One arginine on this target is worth finding before we do anything else. It sits on a helix, and where the starting binder's second helix gives way to a loop, the binder's backbone hydrogen-bonds to it. The target is a mycothiol-dependent enzyme of the maleylpyruvate isomerase family, from Micrococcales, and our design is a 68-residue minibinder.

Here is the target, possibly one domain of the enzyme: MAARTDLVTDPAITASLLLARRGQAYFSRKLNELADADFEEPSLLTGWDRRHLIAHVGLNARAVTRLVEWAATGIETPMYSSPAARVEEIAFSATLPPQALRNLSDHAAIHLTVEWRDLPEEAWDHEVRTAQGRVVPVSETVWMRTREVWIHAVDLGNGGRFEDFPSELLDALLADVLRMWDRRREAEGLPLFLLEPLDRVAVTPPAAHPGAVTLRGTAAALTRWATGRGTQGVSTSTGGPAPRAPRWL

And here is the starting binder: MSLFDFSPEQLLQMSKKQQKVLDKMYFALYEYASKDKAKAYKLMKAVPEIEDEEELEELLEEFIEAVE

Modelled complex:
């Protein structure tokens, strides 16, 4: 019985599923290290304690699962019914006792990975719509979830670190942040940021960008900075302090 | 809504016996091919409605047959 093999054979999707599943394991390990009493403590996200963060991560798996089910069935099932419904569901779920929050998180993650496992090869290109209104192939859900589980494992505040992230994840996160900033740069007046990882063979963009801000640090430090999680180990090319990173999402 | 998403109210009100059976169901769903996944999801949705331990165990056995 080939019970646990993904139906998809596309190597790019298979690699992305591995990264998402490793991220879920990383998040689950950090969650399991918390005692129930620790759930009342703040997360590293301003305004959210660990209860809110755990509720958000579990409910995100449910929302992403609705997109995978949409691709599988052809019947539209949105991530959330409205932005207000999302906010209310997180707030209510954050009041659940710790064991119920653990169950929400663990069960929703299993449901999601099972729906990815069982999604037929031909369905992976099916278009769905994200909560922000972007029309994307359902394969994008894998990246959406990867960002959630890896980043929020750090945000739990009990020892997760960007230095634990696989090298390819750091590169993908940096590329994603830069892409999101580029989309908004003109409309929001954002500077052009050029990133120089000290622990990579640099792929240097053209130097002819007046007003660009060049930042240096390890890939992990740059990713921490770019995602708004701190400035340690990052400096400008002239040795000055890193500016505040614009919002990622 | 997902095929078998439990509401926050249902999550709050599940007994320890219901939680244990549901955990085993999720593990089996992950472990096996989920041959009759629609039936499996229907059986999962029944868990909050069953308080009797023997009925829960019978439900779990039926679930295992559906996914294995």
């Amino acid at each position: 019985m080939a019970a646990r093999t993904d139906l998809v054979t596309d190597p790019a999707i298979t690699a992305s599923l591995l990264l998402a599943r490793r991220g879920q394991a990383y998040f689950s390990r950090k969650l399991n290290e918390l005692a129930d009493a620790d759930f009342e403590e703040p997360s590293l996200l301003t305004g959210w304690d660990r209860r809110h963060l755990i509720a958000h991560v579990g409910l995100n798996a449910r929302a992403v699962t609705r997109l995978v089910e949409w691709a599988a069935t052809g019947i539209e099932t949105p991530m959330y019914s409205s932005p207000a419904a999302r906010v209310e569901e997180i707030a209510f779920s954050a009041t659940l006792p710790p064991q119920a929050l653990r169950n929400l998180s663990d069960h929703a993650a299993i449901h999601l990975t099972v729906e990815w496992r069982d999604l037929p090869e031909e369905a992976w290109d099916h278009e769905v719509r994200t909560a922000q209104g972007r029309v994307v192939p359902v394969s994008e859900t894998v990246w959406m979830r990867t960002r959630e589980v890896w980043i929020h494992a750090v945000d739990l505040g009990n020892g997760g670190r960007f230095e634990d992230f696989p090298s390819e994840l750091l590169d993908a996160l940096l590329a994603d942040v830069l892409r999101m900033w580029d989309r908004r740069r003109e409309a929001e007046g954002l500077p052009l940021f050029l990133l120089e990882p000290l622990d990579r063979v640099a792929v240097t963009p053209p130097a002819a960008h007046p007003g660009a801000v060049t930042l240096r640090g390890t890939a992990a430090a740059l990713t921490r900075w770019a995602t708004g999680r701190g400035t340690q180990g990052v400096s400008t090319s002239t040795g000055g302090p890193a500016p505040r990173a614009p919002r990622w999402l | 809504m997902s095929l078998f998403d439990f509401s926050p109210e249902q999550l709050l009100q599940m007994s320890k016996k219901q939680q244990k059976v549901l955990d085993k169901m999720y593990f089996a769903l992950y472990e096996y091919a989920s041959k009759d996944k629609a039936k499996a999801y229907k059986l999962m949705k029944a868990v909050p409605e069953i308080e009797d331990e023997e009925e829960l165990e019978e439900l779990l056995e039926e679930f295992i047959e559906a996914v294995e």

That arginine is the target's Arg117. Every structure you will hear about, and every verdict on whether binding rises, falls or holds, is computed rather than measured. Each mutant makes one swap in the running best, which for now is the starting binder.

## Position 12, in the first helix

We begin with Leu12Tyr. Benchmarked against the running best, this mutant ranks far lower for predicted binding. The binder's leucine rests against the target's Leu96 and Pro97, and with tyrosine there, the binder can no longer be placed reliably. Perhaps that nonpolar loop has too little room for a long, rigid ring. We keep leucine.

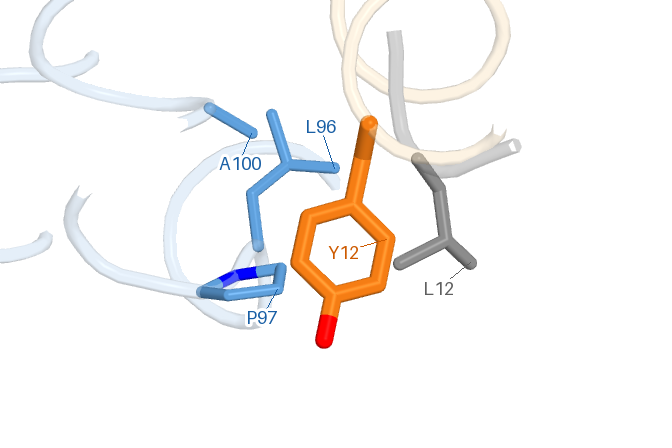
Leu12Tyr is laid onto the earlier design's pose, with the old side chain gray, the new one orange, and target residues Leu96, Pro97 and Ala100 blue. The close-ups each come from a single predicted structure, whose polar contacts are dashed; some don't hold up in repeat predictions, and the text doesn't count them.

## Position 31, in the second helix

In the prediction, Glu31Tyr looks like neither a better nor a worse binder than the running best. Glutamate forms a salt bridge with the target's Arg4, while tyrosine lies against that same arginine. Aromatic rings are good partners for arginine, so one interaction may simply replace the other. Glutamate stays.

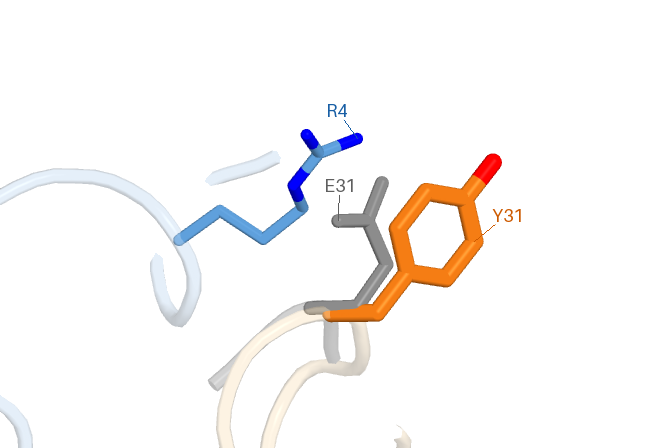
Glu31Tyr is shown beside the target's Arg4.

## Position 4, in the opening loop

Honestly, the Phe4Tyr mutant looks like a wash for predicted binding. Phenylalanine only grazes the target's His111, and tyrosine settles against it more fully. Closer contact alone apparently buys nothing here, so the swap is set aside.

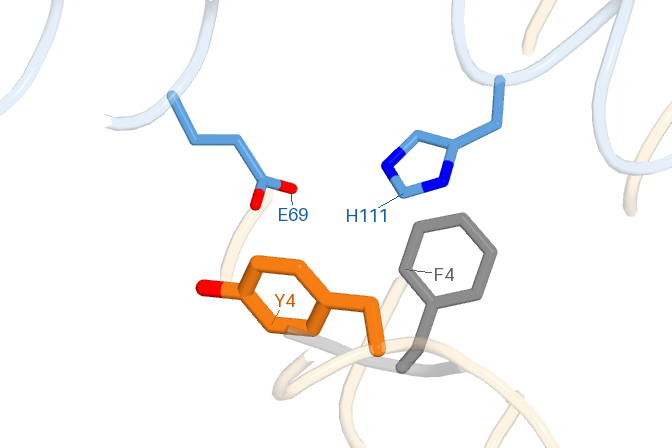
Phe4Tyr appears with the target's Glu69 and His111.

## Position 30, late in the second helix

The binder bearing Tyr30Asp is predicted to engage the target far less tightly than the running best does. Tyrosine leans on the target's Thr113 while its backbone hydrogen-bonds to Arg117. With aspartate, no trustworthy arrangement of the complex emerges. You might expect an acid to be welcome near an arginine, but the charge seems a poor substitute for the ring's broad surface. We keep tyrosine.

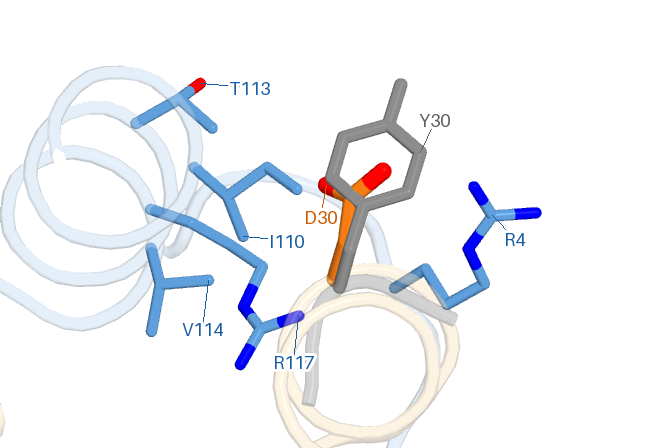
Tyr30Asp is drawn among target residues Arg4, Ile110, Thr113, Val114 and Arg117.

## Position 6, in the opening loop

Set against the running best, Phe6Leu ranks lower for predicted binding. Both residues make a backbone hydrogen bond to the target's Arg62, so the contacts do not explain the drop. The running best is unchanged.

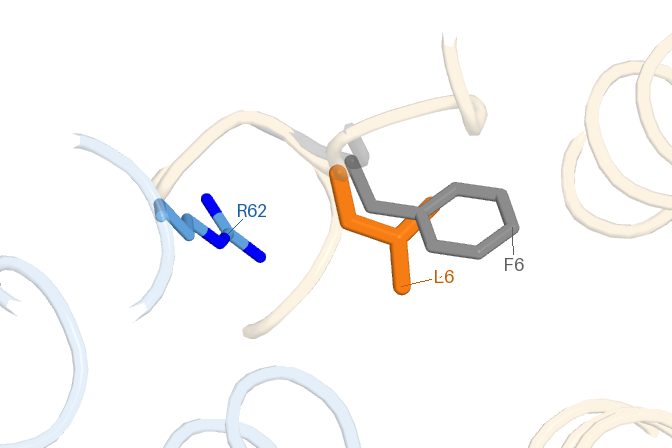
Phe6Leu is shown next to the target's Arg62.

## Position 1, at the amino terminus

As modelled, Met1Asn looks about as good a binder as the running best. Neither the greasy methionine nor the polar asparagine holds a lasting contact with the target, which probably accounts for the indifference. Methionine remains.

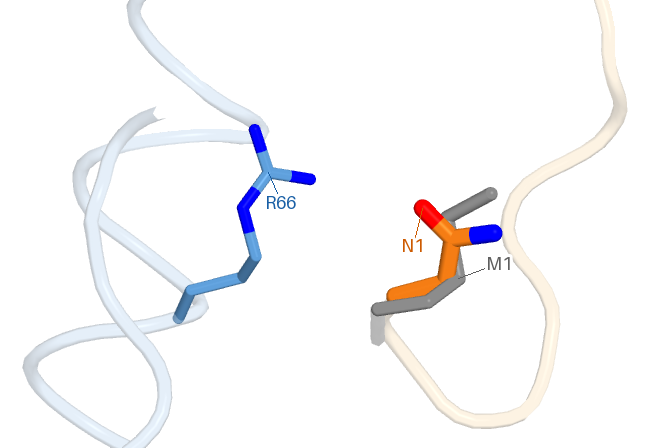
Met1Asn appears with the target's Arg66.

## Position 29, in the second helix

Frankly, the Leu29Tyr mutant looks like a big step backward in predicted binding. Leucine nestles against the target's Val114, and its backbone bonds to Arg117. The tyrosine version finds no convincing seat on the target. One reading is that the larger ring crowds the valine and pushes the backbone away from the arginine. We stay with leucine.

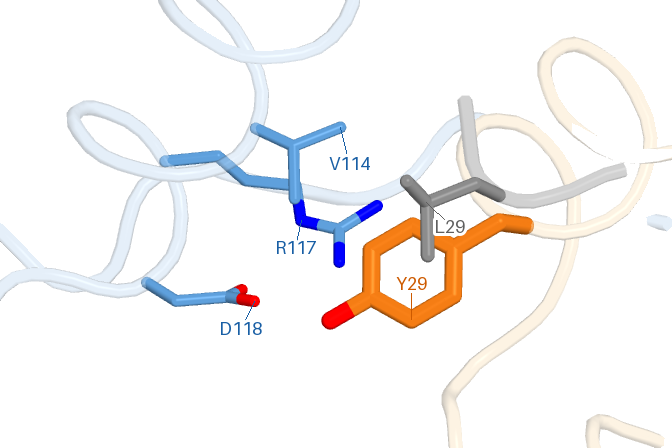
Leu29Tyr is drawn with target residues Val114, Arg117 and Asp118.

## Position 32, just past the second helix

With Tyr32Ile, the binder is expected to hold the target far more loosely than the running best does. Tyrosine's backbone hydrogen-bonds to the target's Arg117, and after the swap the whole docking becomes uncertain. Isoleucine has the same backbone atoms, but its side chain branches right beside them and may favor a different loop shape. Tyrosine is retained.

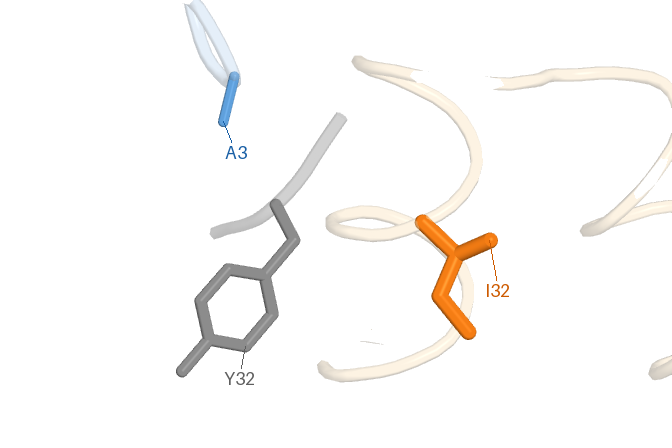
Tyr32Ile is superimposed on the earlier design's pose, near the target's Ala3.

## Position 41, in the third helix

Compared with the running best, Tyr41His ranks far lower for computed binding. Tyrosine hydrogen-bonds to the target's Glu115, whereas histidine keeps no stable contact, plausibly because it is too short. Elsewhere, the binder's Lys37 gains packing against the target's Asp118, but its Leu29 comes away from the target's Val114. One swap can disturb a neighboring helix's contacts, and we leave this one behind.

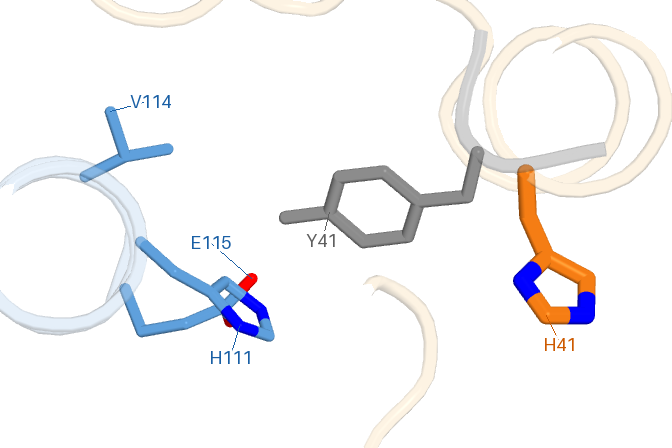
Tyr41His is shown with target residues His111, Val114 and Glu115.

## Position 4 again

The Phe4Leu mutant looks, in the prediction, like a better binder than the running best. Where phenylalanine merely brushes the target's His111, leucine packs against it. Remember that tyrosine also makes that contact, to no benefit. The likely difference is fit, with a smaller, nonaromatic side chain sitting more comfortably beside the histidine. We carry Phe4Leu forward.

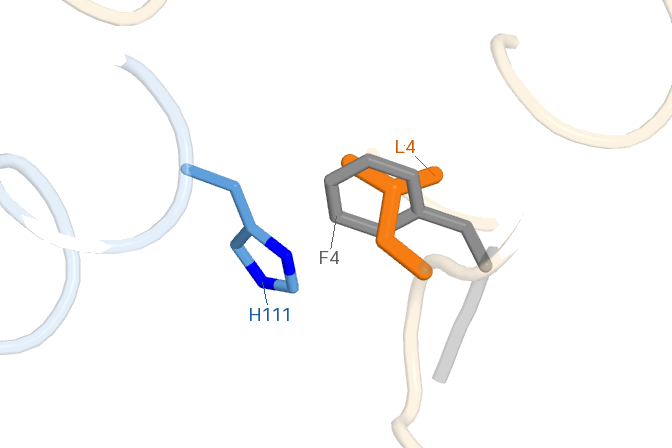
Phe4Leu appears beside the target's His111.

## Position 8, at the start of the first helix

Honestly, Pro8Lys looks like a long step backward for modelled binding. Proline sits against the target's Phe92. Lysine keeps that contact and reaches the target's Glu89 too, but the binder's Leu11 loses its packing with the target's Leu104. Proline often suits the beginning of a helix, and its rigidity may help position this one. It stays.

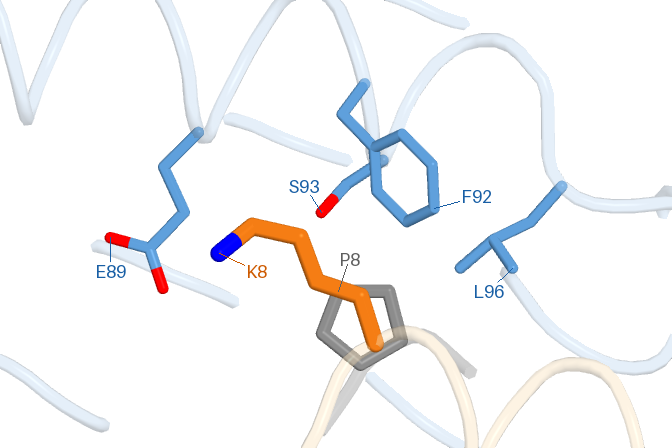
Pro8Lys is drawn with target residues Glu89, Phe92, Ser93 and Leu96.

## An acid at position 6

The binder bearing Phe6Asp is predicted to engage the target much less tightly than the running best does. The backbone hydrogen bond to the target's Arg62 survives, so again the contacts offer no explanation. Possibly a charge here gives up too much of its surrounding water, even with an arginine nearby. We pass on aspartate.

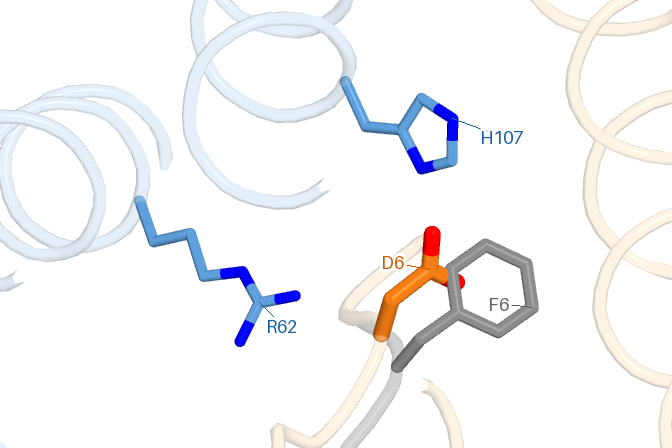
Phe6Asp is shown with the target's Arg62 and His107.

## A branched side chain at position 6

Benchmarked against the running best, Phe6Ile ranks higher for predicted binding. Its backbone bond to the target's Arg62 is the same as before. Farther off, the binder's Tyr41 gains packing against the target's Glu115 and gives up a hydrogen bond to His111.

Being nonpolar seems insufficient, since leucine does worse than phenylalanine. Isoleucine branches closer to the backbone and may shape the loop more favorably, although the leucine comparison comes from before Phe4Leu. Phe6Ile joins Phe4Leu in the running best.

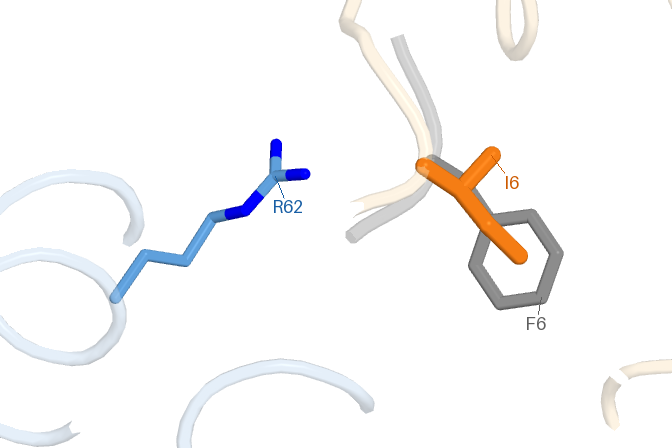
Phe6Ile appears next to the target's Arg62.

## Position 26, along the second helix

As computed, Tyr26Gln looks like a far worse binder than the running best. Tyrosine lies across the target's His107 and Ile110. Glutamine touches both and even adds a hydrogen bond to His107. However, the binder's Asp23 loses its own bond to that histidine, and Leu4 loses its backbone bond to the target's His111. The broad ring probably provides support that a slender amide cannot, and we keep it.

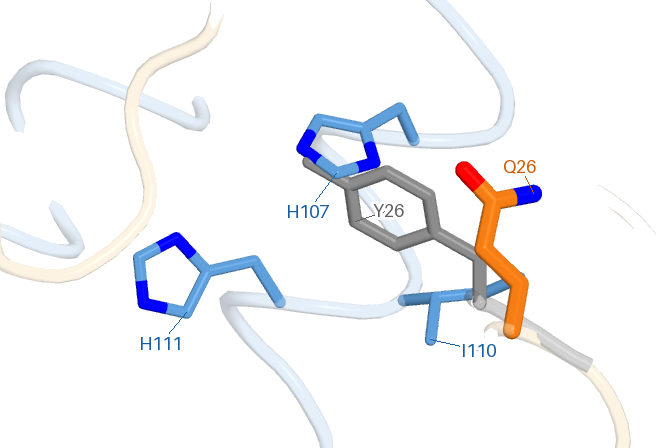
Tyr26Gln is drawn with target residues His107, Ile110 and His111.

## Position 7, before the first helix

In truth, the Ser7Ala mutant looks like a wash in the prediction. Serine makes only glancing contact with the target's Arg62, and alanine has no steady partner. The backbone bond from the binder's Leu4 to the target's His111 disappears here too, which suggests that losing it is not enough to explain Tyr26Gln. Serine remains.

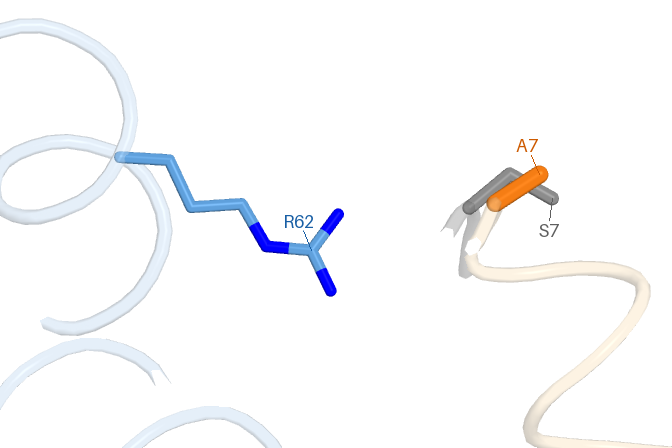
Ser7Ala is shown near the target's Arg62.

## Position 9, in the first helix

The binder carrying Glu9Gln is expected to engage the target about as tightly as the running best does. Both side chains rest on the target's Phe92. They are nearly the same shape, and the charge seems unimportant to that contact. We keep glutamate.

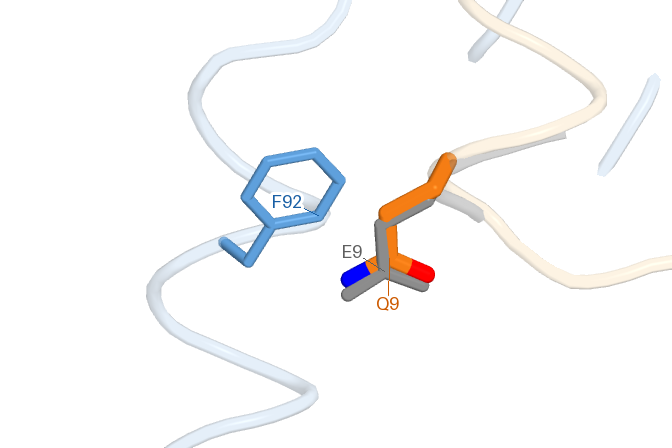
Glu9Gln appears beside the target's Phe92.

## Position 23, in the second helix

Next to the running best, Asp23Asn ranks higher for predicted binding. Aspartate and asparagine both hydrogen-bond to the target's His107, so the contact itself does not tell us why. A neutral amide can donate as well as accept a hydrogen bond, and it costs less to remove from water. Either property might help. Asp23Asn is carried forward.

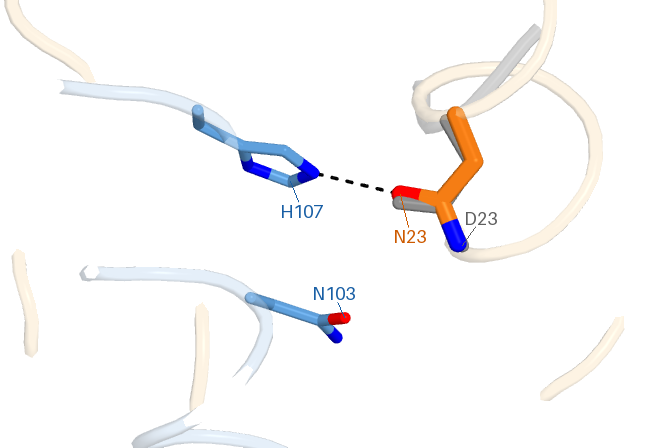
Asp23Asn is drawn with the target's Asn103 and His107.

## Position 33, between the second and third helices

In the model, Ala33Pro looks like neither a stronger nor a weaker binder than the running best. Alanine skims the target's Ala2, Ala3 and Arg117, while proline makes firmer contact with Ala3. That part of the target is a terminal loop, where a little extra packing may count for little. Alanine stays.

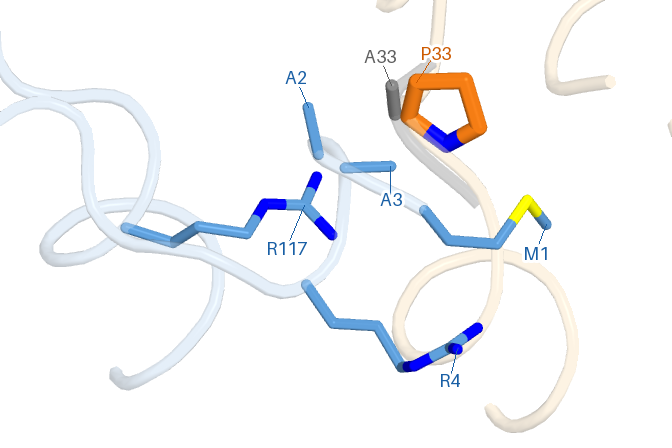
Ala33Pro is shown with target residues Met1, Ala2, Ala3, Arg4 and Arg117.

## What this target wants

The best design overall carries Phe4Leu, Phe6Ile and Asp23Asn. It ranks far above the starting binder for predicted binding, and its interface is modelled with confidence.

Here is its sequence: MSLLDISPEQLLQMSKKQQKVLNKMYFALYEYASKDKAKAYKLMKAVPEIEDEEELEELLEEFIEAVE

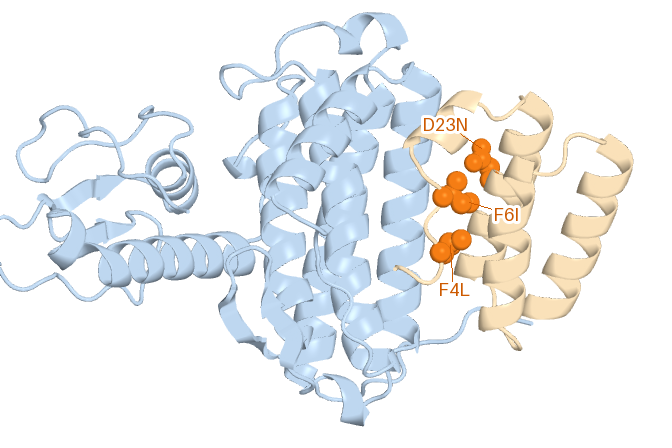
The whole final complex has the target in pale blue and the binder in pale orange, with side chains that differ from the start as orange spheres.

So let's walk along the binder and ask what the predictions favor. In the opening loop, they favor aliphatic side chains of particular shapes: Leu4 against the target's His111, and Ile6 with its backbone bonded to the target's Arg62. Between them, the binder's Asp5, which no swap tests, forms salt bridges with the target's Arg62 and Arg66. In the first helix, they favor compact nonpolar residues, with Pro8 on the target's Phe92 and Leu12 on its Leu96 and Pro97.

Along the second helix, the target's His107 is best served by a neutral amide at binder position 23 and an aromatic ring at 26. Then come the binder's Leu29, Tyr30 and Tyr32, whose backbones meet Arg117 and whose side chains each appear to matter. In the third helix, Tyr41 has the reach to bond with the target's Glu115, and the untested Lys37 pairs with that glutamate and Asp118.

The predictions argue against tyrosine at binder positions 12 and 29, aspartate at 6 and 30, leucine at 6, lysine at 8, and the smaller replacements tried for the tyrosines at 26, 32 and 41. They are indifferent to the swaps at 1, 7, 9, 31 and 33. What they favor is keeping those sensitive leucines and tyrosines in place while adjusting shape and charge at contacts the binder already makes.